Student: What is the target, and where does the binder sit?

Tutor: It is a TlpA family protein disulfide reductase from Accumulibacter sp. The site combines an N-terminal stretch with a surface formed largely by loops.

Student: Here is the target: MRRAVLSPPRRRAGSGCRMLLLLACALTQAAAAAELRAVPARPLPAAAAGTSLDAKLAALAGRPVIINFWASWCEPCRDEMPALQHLGARWREQRLAVLTVAVADQRARLDAFLTAHAIELPVIDDREQQLSRALGVRLLPTTLVLDHQHRTRLRAEGAIDWHSAAVSQRLRSVLARPPR

And the starting 75-residue minibinder: MIREELLEYISEEDVDEIFEEFSKKNPDSKIVGNNVIEEGDTLTVFLLAKNLKENAAALYMYEYYRDGDKWVEKE

Predicted structure:
């Protein structure tokens, strides 16, 4: 079978508006929130060493960390950002830090989105998906919760209801467990 | 919206074919995002597709290299 060959766009102005209005009665169903599930406690893979993630984690030694993988063109990722942005304040006593990794995004679009939505979370640029591949992240959004030794303890694939009692209970069990 | 960025690089007919081929291979998924990154002689097309029963979206990547005024799929 031949490889796909893509043609350039036509240079004609004129978006012919083909108005075939099918009034579909859309049954909107709320998507179920993702589960924040326990995983075997493991350090981050060696492939993450020497990355900007590695440097940011070194600056956060002794603090639990949430790492959220997202993209500015990913709608479910954007939907959880307001709650994610406030997690540090909500879990201040546990010294929770929140880092984000922008996957397969363009710097100009990423910066425009952050400015337009007043997002102040740290963003690690993963345009080429090096970090996401090294950490086995194939779904967006994906969230990793690291304990104070920076071992991964919880994982979610999909947007999380960060205010739910279930999520709060899972976070408390991980964030409140410093080793002696 | 969802298709507009691709149409800056690729004919509407080819965009429709990409989406149709994806849907044929992934019948339980809905495309919920796309991105395109041109860098030198490489064009990378990203599709984000959500399984209808889940709220997570899987990232798909298609790479092309420039051949004249066209883009040819990289194996």
């Amino acid at each position: 079978m031949r490889r796909a060959v893509l043609s350039p766009p036509r240079r004609r102005a004129g978006s012919g508006c083909r108005m075939l209005l099918l009034l579909a009665c859309a049954l909107t169903q709320a998507a179920a929130a993702a589960e924040l599930r326990a995983v075997p406690a493991r350090p981050l893979p060696a492939a993450a060493a020497g990355t900007s993630l590695d440097a940011k984690l070194a600056a956060l030694a002794g603090r639990p960390v949430i790492i959220n993988f997202w993209a500015s063109w990913c709608e479910p990722c954007r939907d959880e950002m307001p709650a994610l942005q406030h997690l540090g304040a909500r879990w201040r006593e546990q010294r929770l830090a929140v880092l984000t990794v922008a996957v397969a995004d363009q710097r100009a679009r990423l910066d425009a989105f952050l400015t337009a939505h007043a997002i102040e979370l740290p963003v690690i640029d993963d345009r080429e998906q090096q970090l996401s591949r090294a950490l086995g992240v194939r779904l967006l959004p994906t969230t990793l919760v690291l304990d104070h030794q920076h071992r991964t303890r919880l994982r979610a694939e999909g947007a999380i209801d960060w205010h739910s009692a279930a999520v709060s209970q899972r976070l408390r069990s991980v964030l409140a467990r410093p080793p002696r | 919206m969802i298709r507009e960025e691709l149409l800056e690089y690729i004919s509407e007919e080819d965009v429709d074919e990409i989406f149709e081929e994806f849907s044929k291979k992934n019948p339980d998924s809905k495309i919920v995002g796309n991105n395109v990154i041109e860098e030198g002689d490489t064009l990378t097309v990203f599709l984000l597709a959500k399984n209808l029963k889940e709220n997570a979206a899987a990232l798909y990547m298609y790479e092309y290299y420039r051949d004249g005024d066209k883009w040819v799929e990289k194996e």

Tutor: Swaps always refer to the binder. Every structure and binding effect here, however plausible, is computed rather than measured.

Student: The first step is E5D/F46L. E5 pairs with the target's R109 and hydrogen-bonds to Q106, while F46 lies against W73, A104 and Q129. What happens?

Tutor: The design ranks lower. D5 keeps the salt bridge but loses Q106, and L46 reaches only W73. Either shortened side chain could be responsible.

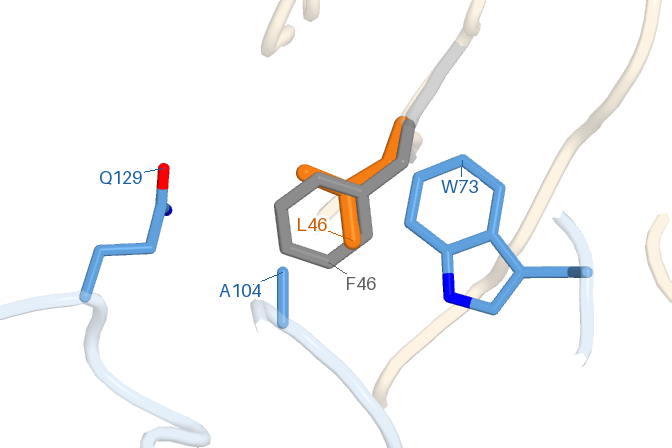
F46L beside W73, A104 and Q129, with the old side chain gray, the new one orange and target residues blue. The close-ups each come from a single predicted structure, whose polar contacts are dashed; the description keeps to bonds found in a majority of the models.

Student: What about A57W/L59D? A57 shares a backbone hydrogen bond with the target's L140, and L59 touches W73.

Tutor: It is far inferior by the score, with no reliable placement of the binder. Crowding by tryptophan or a charge beside target W73 might be the cause.

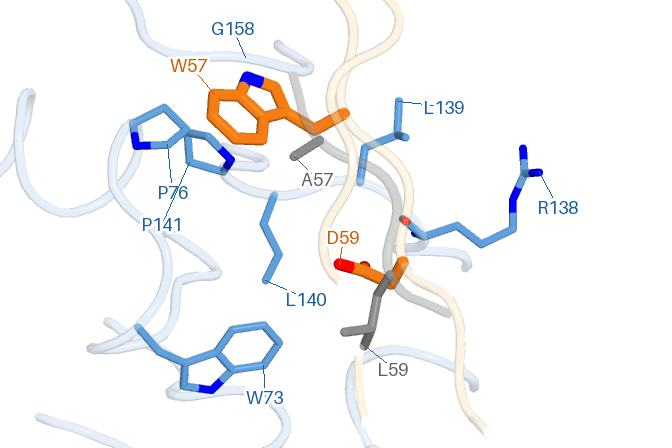
A57W/L59D laid onto the earlier design's pose, near target W73, R138, L139 and L140.

Student: And F46N/Y65I? F46 still meets the target's W73, A104 and Q129; Y65 has no lasting contact.

Tutor: The modelled interface improves, making this the running best. N46 stays against W73 and hydrogen-bonds to Q129, which binder M61 now touches too. Leucine could not offer that bond, so polarity may help, though I65 could contribute from outside the interface.

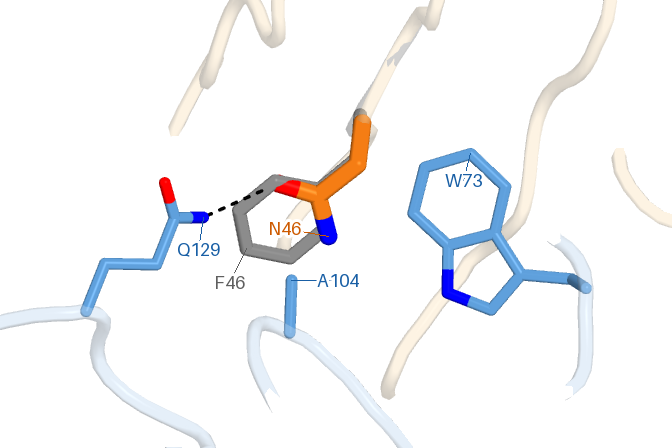
F46N with target W73, A104 and Q129.

Student: Next comes E5R/I18V. E5 has its salt bridge to the target's R109, and I18 rests on L6.

Tutor: That is expected to hurt. R5 puts a positive charge beside R109, and V18 only grazes L6. Repulsion and thinner packing are both plausible costs.

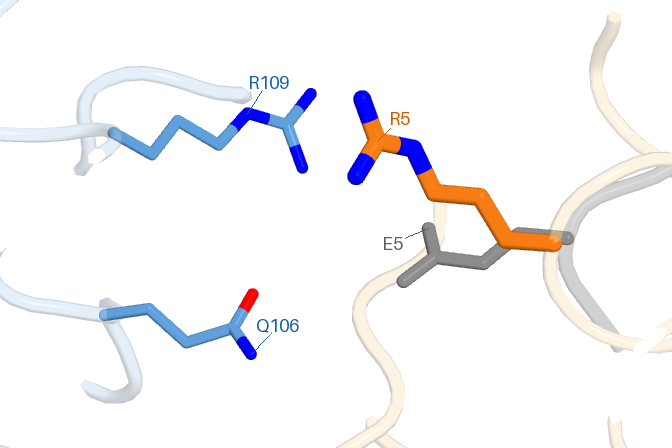
E5R with target Q106 and R109.

Student: How does L59N/D69S fare? L59 now contacts the target's W73 and Q129 and bonds to R138 through the backbone. D69 touches P8.

Tutor: It is predicted to diminish binding sharply. N59 keeps the backbone bond and hydrogen-bonds to Q129 but leaves W73, while S69 hardly reaches P8. A new polar bond apparently cannot offset the lost packing.

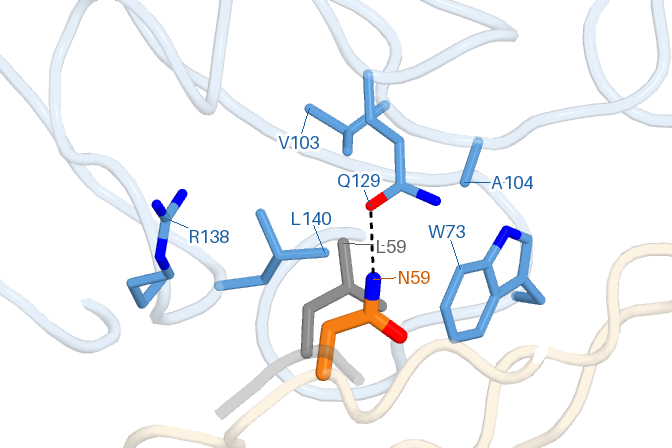
L59N among target W73, Q129, R138 and L140.

Student: Then V72F/E73Y? V72 lies against the target's R3 and V5. The binder's E73 touches R3 and A4, with hydrogen bonds involving the backbone.

Tutor: This ranks lower. F72 just brushes V5, Y73 just brushes R3, and those hydrogen bonds disappear. The rings may disturb the strand's pairing with the target's N-terminal stretch.

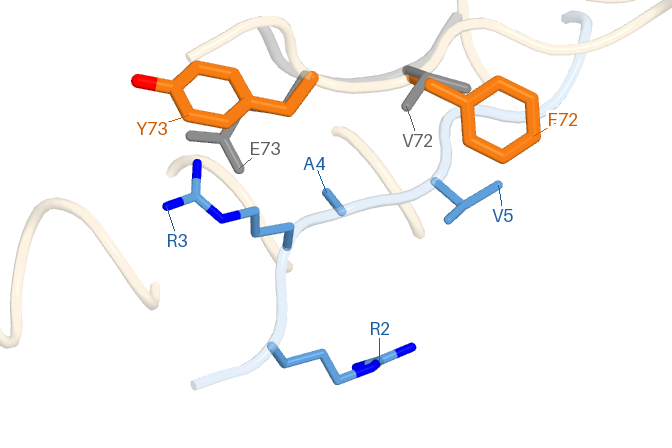
V72F/E73Y along target R2, R3, A4 and V5.

Student: What does A56G do? That loop alanine leans on the target's L139.

Tutor: It is superior by the score and joins the running best. G56 lightly touches L139, L140, E157 and G158. Meanwhile binder E54 gains a salt bridge to target R138 and contact with L139, and binder L48 meets L140. Glycine's flexibility probably lets the loop settle differently.

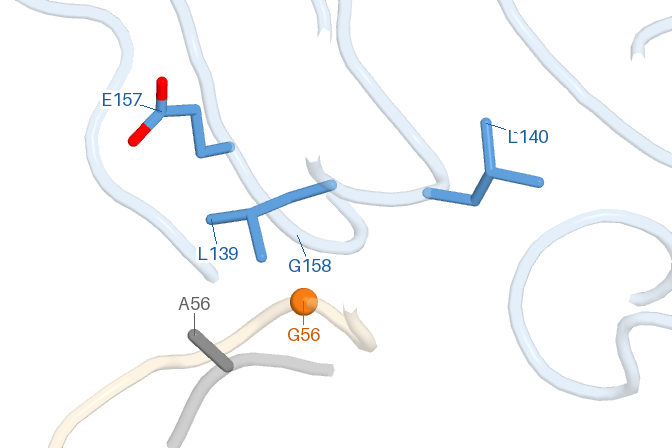
A56G near target L139, L140, E157 and G158.

Student: Now L48Y/K70W. L48 sits against the target's W73, C74 and L140; K70 touches V5 and hydrogen-bonds to S7.

Tutor: The modelled interface deteriorates badly. Y48 adds contact with P76 and a bond to L140's backbone. W70 spreads over V5, S7 and P8 but loses the hydrogen bond, and binder E54 leaves target L139. The added contacts don't explain the drop; the bulk may cause strain.

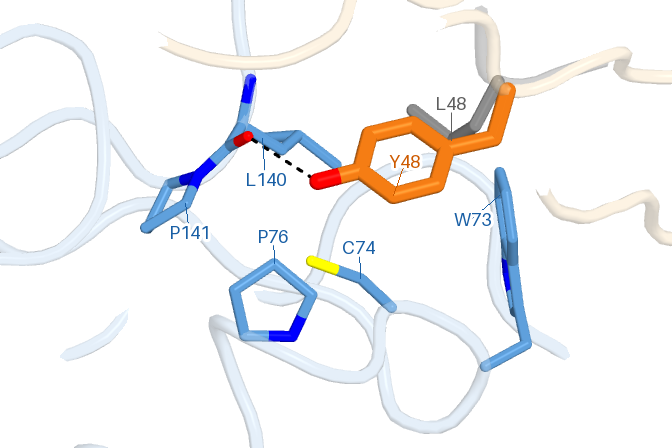
L48Y with target W73, C74, P76 and L140.

Student: And N35K/L59M? N35 touches the target's W73 and bonds to A104's backbone. L59 currently meets W73, V103 and L140, and has its backbone bond to R138.

Tutor: It ranks far lower. K35 trades the A104 bond for one to Q106 and brings positive charge near R109. M59 keeps the backbone bond but loses W73. Repulsion or lost packing could each matter.

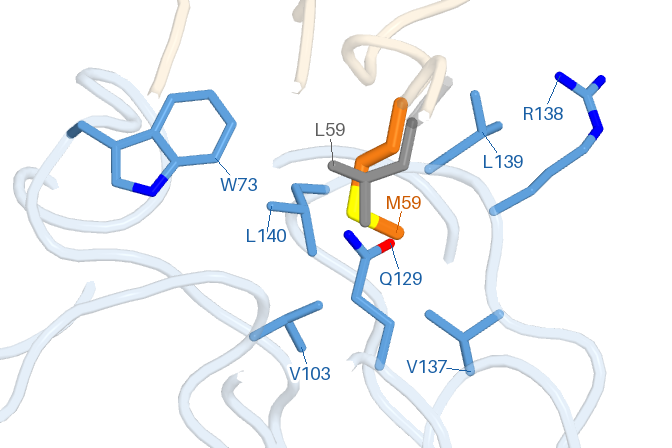
L59M with target W73, V103, R138 and L140.

Student: What of N34F/V72H? N34 only skims the target's W73, and V72 contacts V5.

Tutor: The pair is inferior by the score. F34 still skims W73 and H72 still meets V5, so the contacts offer no explanation.

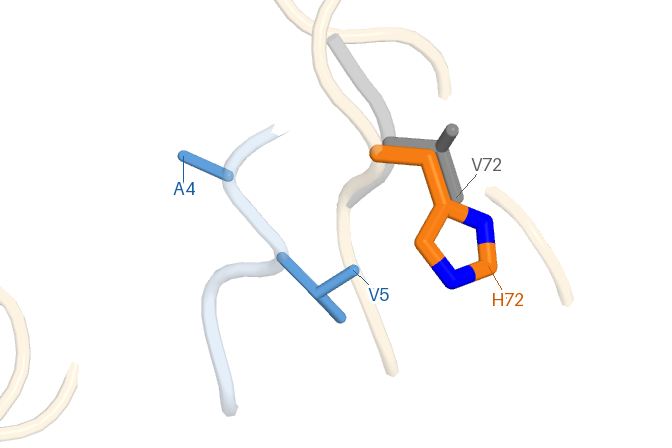
V72H beside target A4 and V5.

Student: How about E4L? E4, in the first helix, has no consistent target contact.

Tutor: It is expected to hurt a great deal. L4 has none either, yet the pose shifts. Binder E5 loses target R109, I10 loses L6, and S11 loses its backbone bond to S7. Perhaps the glutamate helps position that helix.

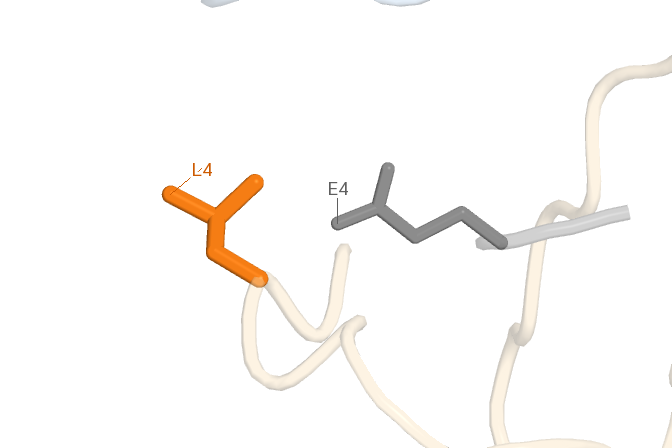
E4L with the old binder laid onto the new pose, and no target residue near enough to draw.

Student: Next is M1L/W71V. M1 makes no regular contact, while W71 lies against the target's L6 and pairs with its backbone.

Tutor: This is predicted to diminish binding. Neither new residue holds on to the target, the binder moves, and its I10 and S11 let go of L6 and S7. The tryptophan may help seat that stretch, though it isn't changed alone.

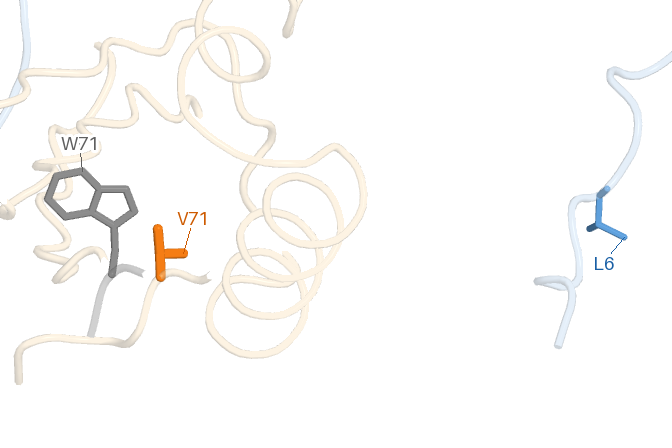
W71V next to target L6.

Student: And I18H/L47W? I18 rests on the target's L6, and L47 has only a glancing contact with W73.

Tutor: It is much inferior by the score. H18 loses L6, W47 gets no better hold on W73, and the pose shifts, again detaching binder I10 and S11. Histidine may spoil the hydrophobic seat for L6, or tryptophan may disturb the binder's fold.

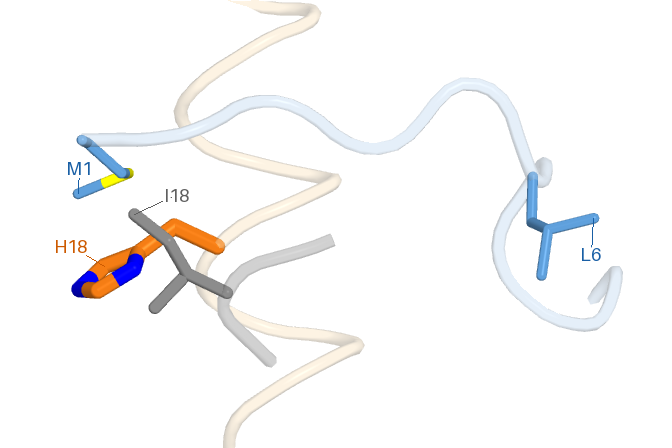
I18H near target M1 and L6.

Student: What happens with L52P/A57Q? L52 has no stable target contact, and A57 makes the backbone bond to the target's L140.

Tutor: It is predicted to boost binding and becomes the running best. Q57 keeps that bond and reaches P76. Binder L59 trades target V103 and L140 for A104 and Q129. Flexible glutamine may fit where tryptophan would be crowded, but P52, though still off the target, may help by stiffening the loop.

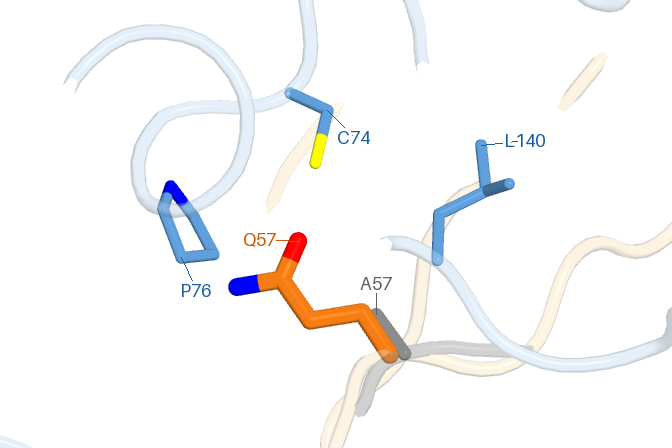
A57Q with target C74, P76 and L140.

Student: And D14S? D14 touches the target's L6 and hydrogen-bonds to S7's backbone.

Tutor: The ranking is essentially unchanged, so D14 stays. S14 makes the same contacts, suggesting that the negative charge is dispensable.

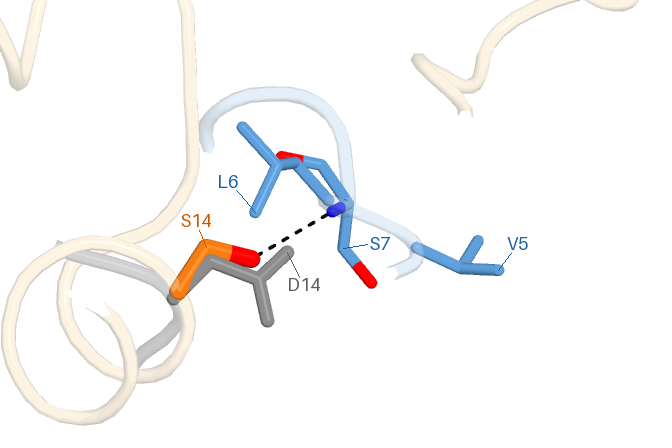
D14S alongside target V5, L6 and S7.

Student: Which design is best overall?

Tutor: The one carrying F46N/L52P/A56G/A57Q/Y65I, which ranks far higher than the start and has a confidently predicted interface: MIREELLEYISEEDVDEIFEEFSKKNPDSKIVGNNVIEEGDTLTVNLLAKNPKENGQALYMYEYIRDGDKWVEKE

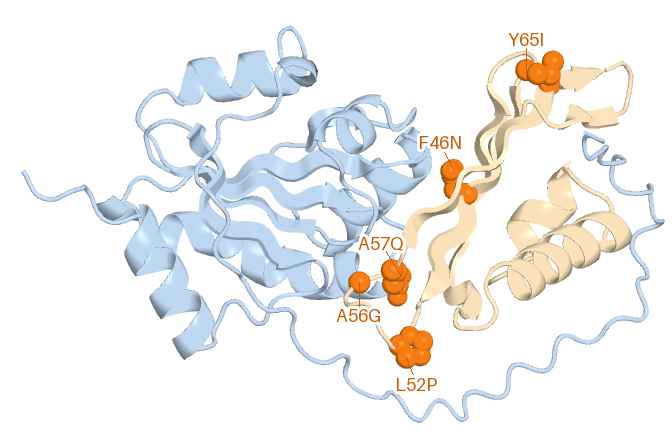
The final complex, with the target pale blue, the binder pale orange and side chains that differ from the start as orange spheres.

Student: So what does this target want from a binder?

Tutor: The predictions favor holding both parts of the site. Along the target's R3 to S7, they favor backbone pairing through binder S11, W71 and E73, with hydrophobic I10 and I18 against L6 and a small hydrogen-bonding side chain at 14.

Around the target's W73 and L140, they favor leucines at binder 48 and 59, asparagines at 35 and 46, and glycine at 56. Glutamine at 57 looks suitable, alongside proline at 52, and the backbones of 57 and 59 bond to target L140 and R138. Binder glutamates 5, 39 and 54 complement target R109, R127 and R138.

They disfavor positive charge near target R109, large rings at binder 48, 57, 72 and 73, and giving up packing against target L6 or W73, although these lessons come from paired swaps. Keep binder E4 as well, since a residue outside the interface can still alter the modelled pose.